# Fitting a nanobody to a dinitrogenase iron-molybdenum cofactor protein

How do you cover a greasy patch without stranding the polar groups around it? This site, on a dinitrogenase iron-molybdenum cofactor protein (possibly just one domain of it), mixes exposed hydrophobic side chains with charges of both signs and open backbone. Any polar group a binder buries there loses its water and needs a new partner.

Target: MKIAIPSETDEGLKANVSFHFGRSPYFTIIDLENSEIKNIEIIKNPFSQNHGRPGQLPEFLKNLNVELIITGGMGQRAMSFFEQMGIKVISGVSGEIETVMKNLNLLK

Starting nanobody: EVQLVESGGGQVETGGSLRLSCQASGSPLSDYRVAWFRQRPGKEREFVATISRRDGSATYGSSVKGRFTISRDNAKSTVYLQMNSLKPEDTAVYYCYAFRGIDTSWGQGTQVTVSS

Here is the predicted structure of the unmutated complex.
Amino acid sequence: MKIAIPSETDEGLKANVSFHFGRSPYFTIIDLENSEIKNIEIIKNPFSQNHGRPGQLPEFLKNLNVELIITGGMGQRAMSFFEQMGIKVISGVSGEIETVMKNLNLLK
Amino acid sequence: EVQLVESGGGQVETGGSLRLSCQASGSPLSDYRVAWFRQRPGKEREFVATISRRDGSATYGSSVKGRFTISRDNAKSTVYLQMNSLKPEDTAVYYCYAFRGIDTSWGQGTQVTVSS
């Protein structure tokens, strides 16, 4: 399962989850299998300095094969695009990515 | 540090074709994923296409799927965007974007103009 997490820093699991899905400086991309992290890739958000239409960032992430978003917040338009794409969203979390994932029972 | 230069833009009639090139220097392009984005003056950025580092697998934005093809020639450190069946709404500056984690670079852009 490939998870994308809008992130405040490039610190991987120690980064804080961003409240600003569309404007976050980074996405932390995690490949997860059987509650184990198989890969972590941190990318810059290509829309952080140049606004896209509401569907553009969701489409970019879909094209990276993202299946789940874990975010502090997300606008209703972005939520609707992910729903249409069959990509699940967990919103309203805060804190370090590792702690958030453990609290969600994604990591042991 | 990778540096990118786009070329191949120009003016073409509706229904025509163009091939854009994105040539890299400074680092091997084979180490990077590459994406094309486009933007009209004063408008929002739009995702166009992306291609993987290794197997050349490609994915496309919904507005261009079936009409555009992204490809790469790692020996020439170049990524191409073949644009067929062009429409006036394809008029934009096209940017290539190379990324390998947080190591990223944007090209300067190349103008594509599609006349009615």

All the structures and binding changes here come from computer prediction, with nothing measured at the bench. Numbering is sequential along each chain, with no antibody scheme applied.

The site spans the target's I40–K44 strand, a loop carrying P46 through R53, and a helix bearing F60, N63 and L64. Each round edits the nanobody and compares the result with the incumbent, the best design so far.

## Round 1: G101Y

G101 in CDR3 only grazes the target's strand from E41 to K44. With tyrosine there, the nanobody is predicted to bind worse. The model finds no reliable pose, but a large ring may crowd the strand where glycine lets it come close.

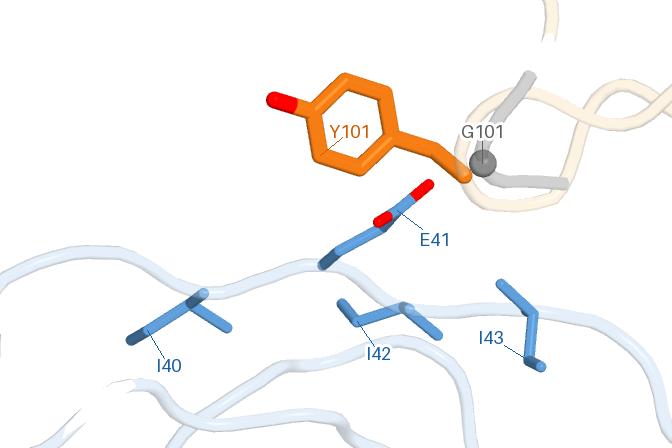
G101Y beside target I40–I43, with the old side chain gray, the new one orange and target residues blue. Each close-up shows one of several predicted models, with close polar atoms joined by dashes; the text follows the consensus of the predictions, so the two can differ.

## Round 2: F99Q+G101R

CDR3's F99 rests against the target's F60, while G101 skims the strand. This pair is strongly disfavored by the calculation, and its placement is uncertain. Glutamine gives up an aromatic contact and arginine adds bulk near the strand, so either could be responsible.

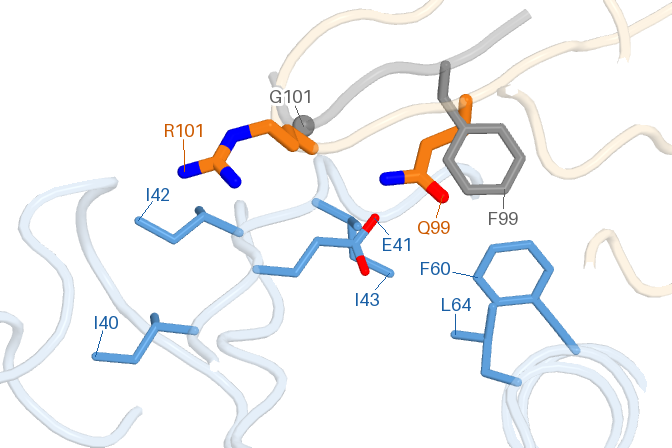
F99Q+G101R with target I40–I43, F60 and L64.

## Round 3: F99L+I102V

Alongside F99's contact with target F60, I102 touches the target's D10, Y26, I42 and K44 and pairs its backbone with I42. Shrinking both makes the design much less likely to bind, by the model. No dependable pose emerges. Both positions stay hydrophobic, which suggests that shape matters too.

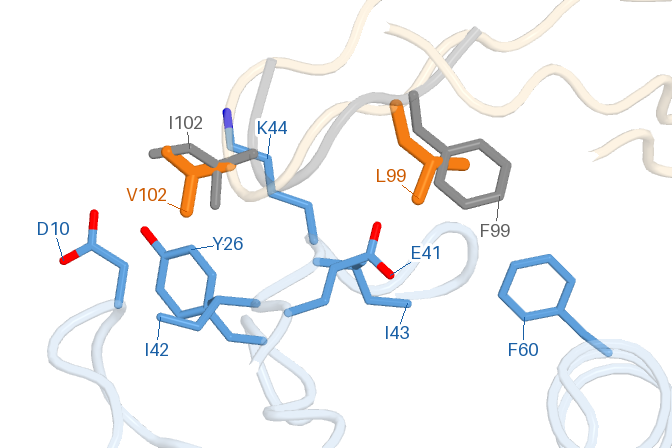
F99L+I102V near target D10, Y26, E41–K44 and F60.

## Round 4: R33L

R33 in CDR1 forms a salt bridge with the target's E41. Substituting leucine is expected to reduce affinity. The complex is too uncertain to inspect, though leucine cannot keep the bridge and may offer little in exchange here.

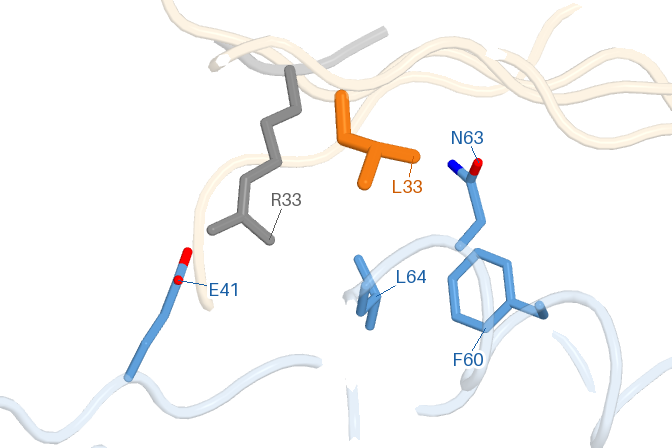
R33L with target E41, F60, N63 and L64.

## Round 5: Y97W

Y97, at the base of CDR3, lies against the target's P46. Tryptophan leaves predicted binding about the same, so the starting design remains the incumbent. The larger ring reaches target K44 and F60 as well as P46, but touching more residues brings no evident gain.

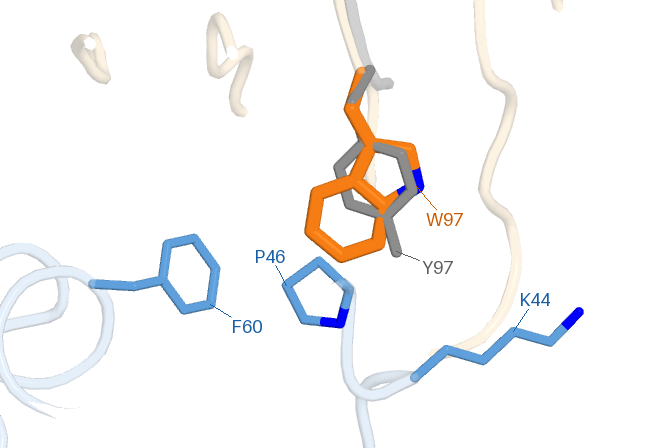
Y97W among target K44, P46 and F60.

## Round 6: R53I+I102K

The nanobody's R53, in CDR2, has only a glancing contact with target E41, whereas I102 nestles against target Y26 and I42. The variant is disfavored by the calculation and has no trustworthy pose. Lysine would put a charge on a hydrophobic patch close to the target's own K44, a plausible cost that cannot be separated from R53I.

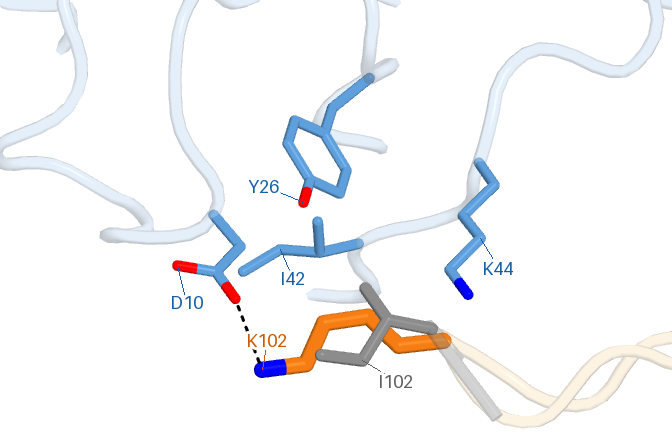
I102K near target D10, Y26, I42 and K44.

## Round 7: R53H+T59K+I102V+T104D

Nanobody R53 brushes target E41, and T59 hydrogen-bonds to target N63. In CDR3, I102 sits on the target's strand and T104 leans on its K44. Together these edits are predicted to bind better, and all four enter the new incumbent.

D104 adds a salt bridge to K44, and K59 stays against N63 while hydrogen-bonding to target N65. V102 keeps the Y26 and I42 contacts and the backbone pairing, while H53 has no steady partner. The new charge pair is an attractive explanation, but no edit is tested alone. Valine is evidently acceptable at 102 in this setting, which casts more suspicion on F99L in round 3.

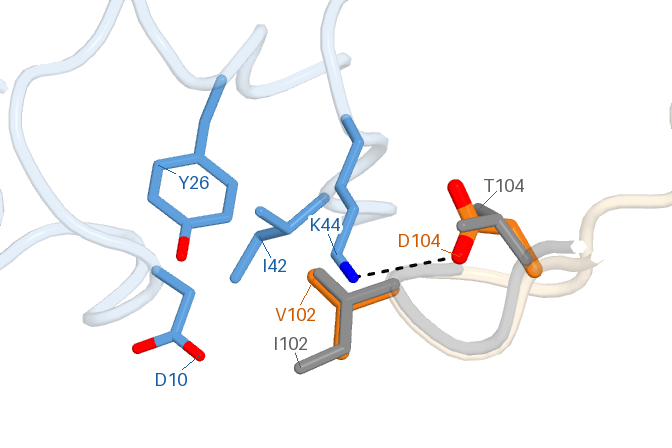
I102V and T104D with target D10, Y26, I42 and K44.

## Round 8: T50P+G101N

T50 in CDR2 sits just within reach of target N63, and G101 now makes a backbone hydrogen bond to target E41. The calculation favors the pair, and both are carried forward.

N101 hydrogen-bonds to the backbone of target I42, as a compact amide is well suited to do, while P50 remains marginal to the interface. The framework shifts too: nanobody E44 gains hydrogen bonds to the backbone of target H51 and G52, and E46 forms a salt bridge with the target's R53. Nanobody R45 loses its contacts with target P46, F47 and N50. Either edit could be driving this rearrangement.

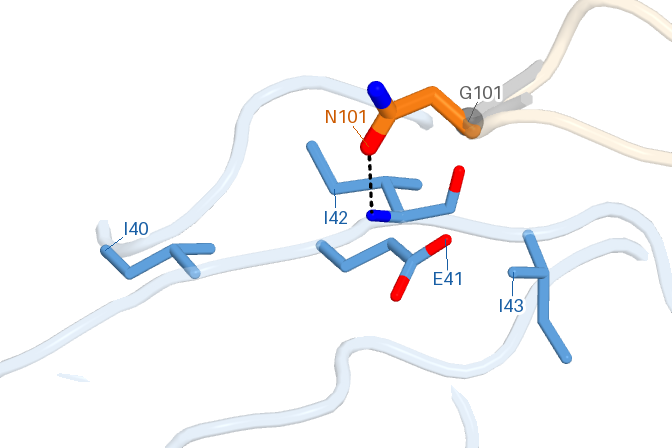
G101N along target I40–I43.

## Round 9: R33I

In the incumbent, R33 both pairs with target E41 and lies against target L64. Isoleucine is expected to enhance affinity, and this variant takes over as the incumbent.

I33 keeps the L64 contact without the salt bridge. Elsewhere, nanobody R45 gains a backbone hydrogen bond to target N50, and nanobody R40 is no longer near the like charge of target R53, though nanobody F37 leaves target F60.

Why the contrast with leucine in round 4? Isoleucine's branching may fit better, or the intervening edits may have brought position 33 to L64, where a hydrophobe is useful. Side chain and background both differ, so the question stays open.

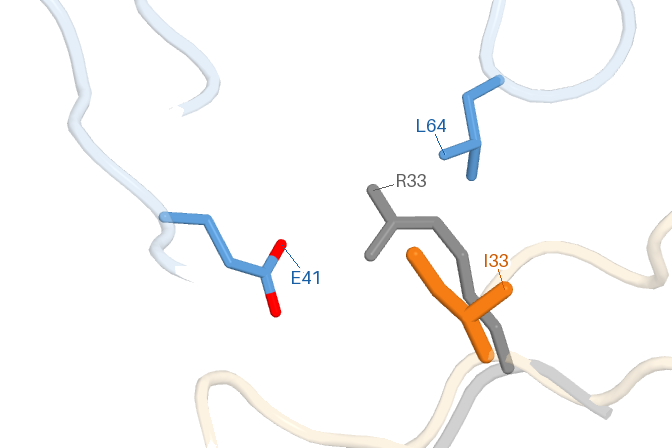
R33I with target E41 and L64.

## Round 10: P50V+R100K

P50 is on the fringe of target N63, and CDR3's R100 on the fringe of target E41. By the model, this variant is far less likely to bind.

V50 presses more closely on N63, and K100 has no lasting contact. Meanwhile I33 leaves target L64 and R45 loses its hydrogen bond to target N50, despite some new framework contacts. Proline may have been holding a useful backbone shape, though R100K could also be to blame.

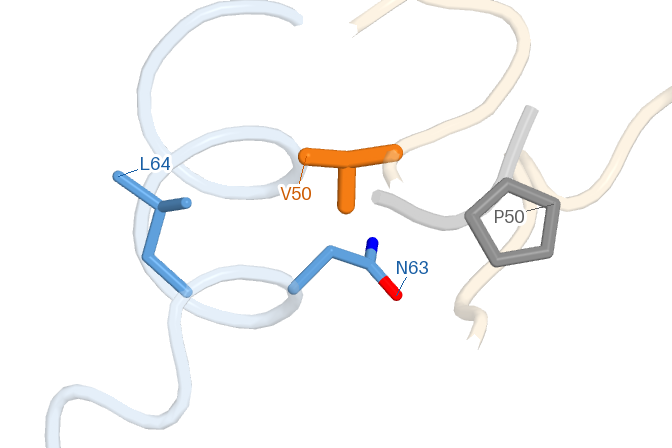
P50V near target N63 and L64, with the old binder laid onto the new pose.

## Round 11: Y97R

Y97 now makes only light contact with target K44 and P46. Arginine is predicted to bind much worse, with no settled pose. Since tryptophan was tolerated earlier, this position may need an aromatic ring, or may not accept a positive charge near K44.

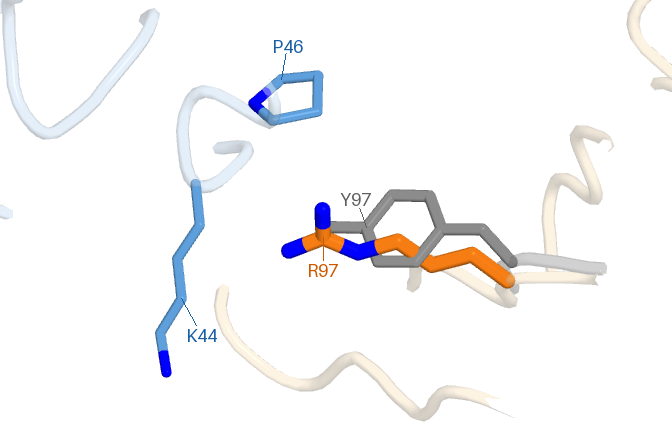
Y97R beside target K44 and P46.

## Round 12: I51Y

I51 in CDR2 fits against the target helix at F60, N63 and L64, with a backbone hydrogen bond to N63. The calculation strongly disfavors tyrosine.

Y51 touches the same residues but hydrogen-bonds to the backbone of F60 instead. I33 loses target L64, and nanobody R45 and F47 lose backbone hydrogen bonds to the target's loop. The ring probably takes too much room and displaces the rest of the interface.

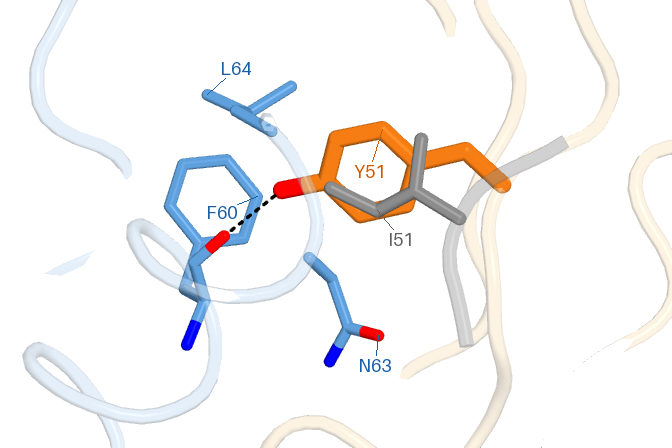
I51Y against target F60, N63 and L64.

## Round 13: A35F+I51F+R54E+Y97N

A35 is close to target F60, I51 sits on the helix, R54 forms a salt bridge with target E41, and Y97 grazes target K44 and P46. A large drop in affinity is expected from this set, which the model cannot place reliably. Possible causes include crowding at the helix, an acid facing E41 and the loss of the ring at 97.

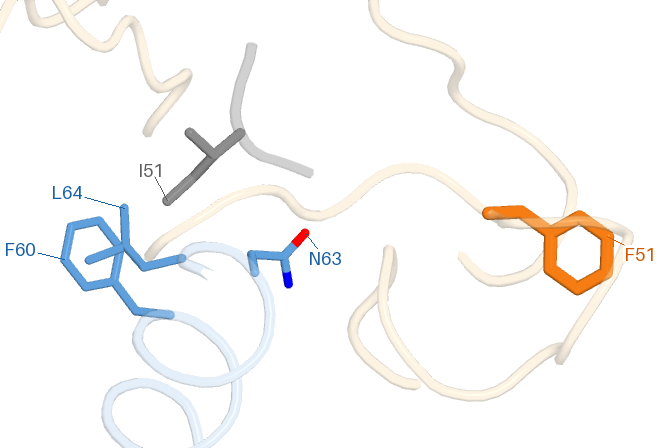
I51F near target F60, N63 and L64, with the variant laid onto the earlier design's pose.

## Round 14: R54L+F99Y

R54 pairs with target E41, and F99 sits among target I43, F60 and L64. The resulting design is predicted to bind far worse and lacks a credible pose. Leucine removes a charge partner, while tyrosine would push a hydroxyl into a greasy cluster. Either could be costly.

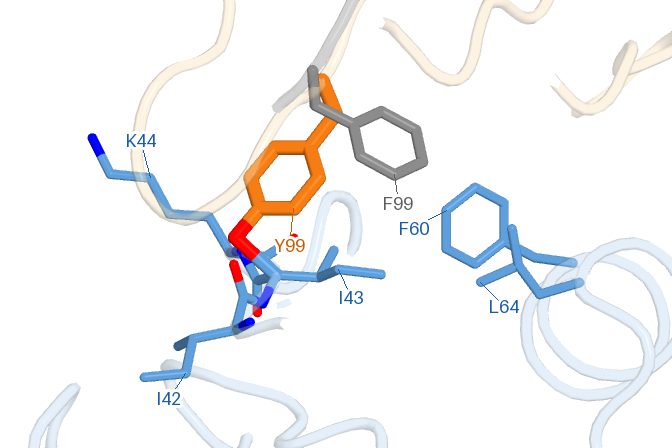
F99Y with target I42–K44, F60 and L64.

## Round 15: I33P+I51R+Y97L+F99I

I33, I51 and F99 together cover the target's hydrophobic patch around L64, with Y97 off to the side near target P46. This combination is heavily disfavored by the calculation, and no clear pose results. Reshaping that cover while adding a charge probably disrupts it, but the individual contributions are unknown.

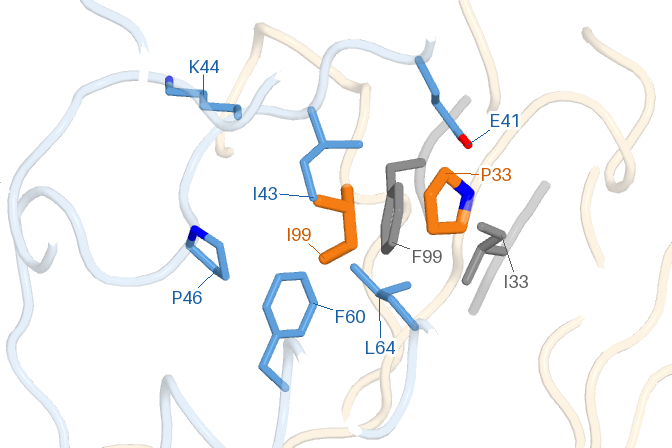
F99I and I33P with target E41, I43, K44, P46, F60 and L64.

## Round 16: N101S+V102I

N101 touches target E41 and hydrogen-bonds with both it and the I42 backbone. V102 lies on target Y26, I42 and K44. With both replaced, binding is much less likely, by the model.

The strand hydrogen bonds survive, though the contacts of 101 with E41 and of 102 with K44 loosen. Farther away, nanobody R45 and F47 lose their backbone hydrogen bonds to target N50 and R53, hinting at a shifted pose.

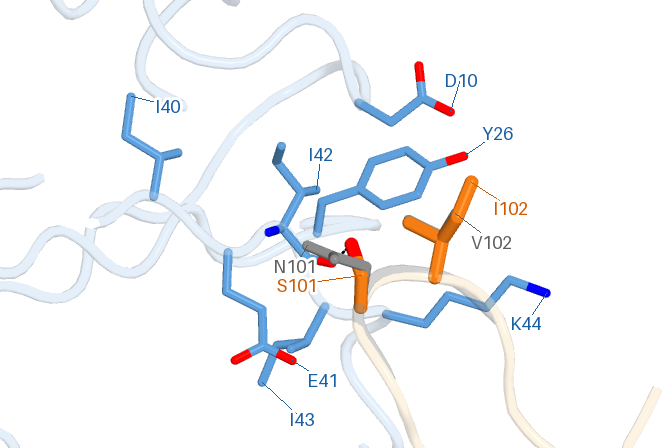
N101S+V102I with target D10, Y26 and I40–K44.

## Round 17: N101S

Here only N101, which grips target E41 and I42, is edited. Serine is expected to reduce affinity sharply, so it could account for round 16 without V102I.

S101 makes the same contacts as asparagine, so local contacts do not explain the result. The same distant hydrogen bonds disappear, and V102 trades target Y26 for D10. Asparagine may set the loop's geometry in a way serine cannot.

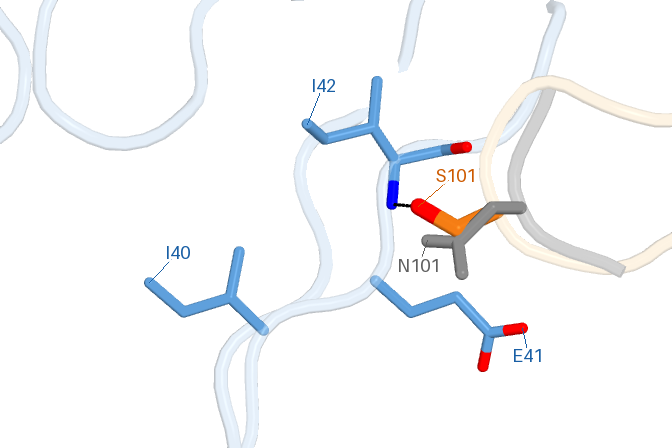
N101S beside target I40, E41 and I42.

## The overall best design

The round 9 incumbent carries R33I+T50P+R53H+T59K+G101N+I102V+T104D. It is predicted to bind far better than the start, and the model is confident in its interface.

Final nanobody: EVQLVESGGGQVETGGSLRLSCQASGSPLSDYIVAWFRQRPGKEREFVAPISHRDGSAKYGSSVKGRFTISRDNAKSTVYLQMNSLKPEDTAVYYCYAFRNVDDSWGQGTQVTVSS

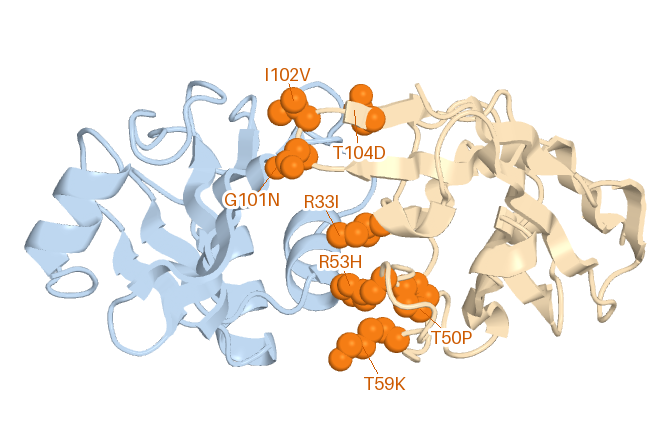
The whole final complex, with the target pale blue, the binder pale orange and side chains that differ from the start as orange spheres.

## What this target wants

The predictions favor close-fitting hydrophobes over the target's I43, F60 and L64: isoleucine at nanobody 33 and 51, and phenylalanine at 99, although 99 is only ever edited alongside other positions. Along the target's strand, they favor asparagine at 101 and a compact hydrophobe at 102 that pairs its backbone with I42.

At the rim, the favored design has complementary charges: nanobody R54 with target E41, D104 with target K44, and E46 with target R53. Its framework F37 and F47 add aromatic packing, while E44 and R45 hold the target's loop.

The calculations argue against tyrosine at 51, tyrosine or serine at 101, and arginine at 97, where an aromatic is tolerated. More tentatively, they favor keeping P50 and R100 and avoiding new charges on the hydrophobic patches. An edit that preserves its own contacts can still be disfavored, so check the whole predicted interface after each change.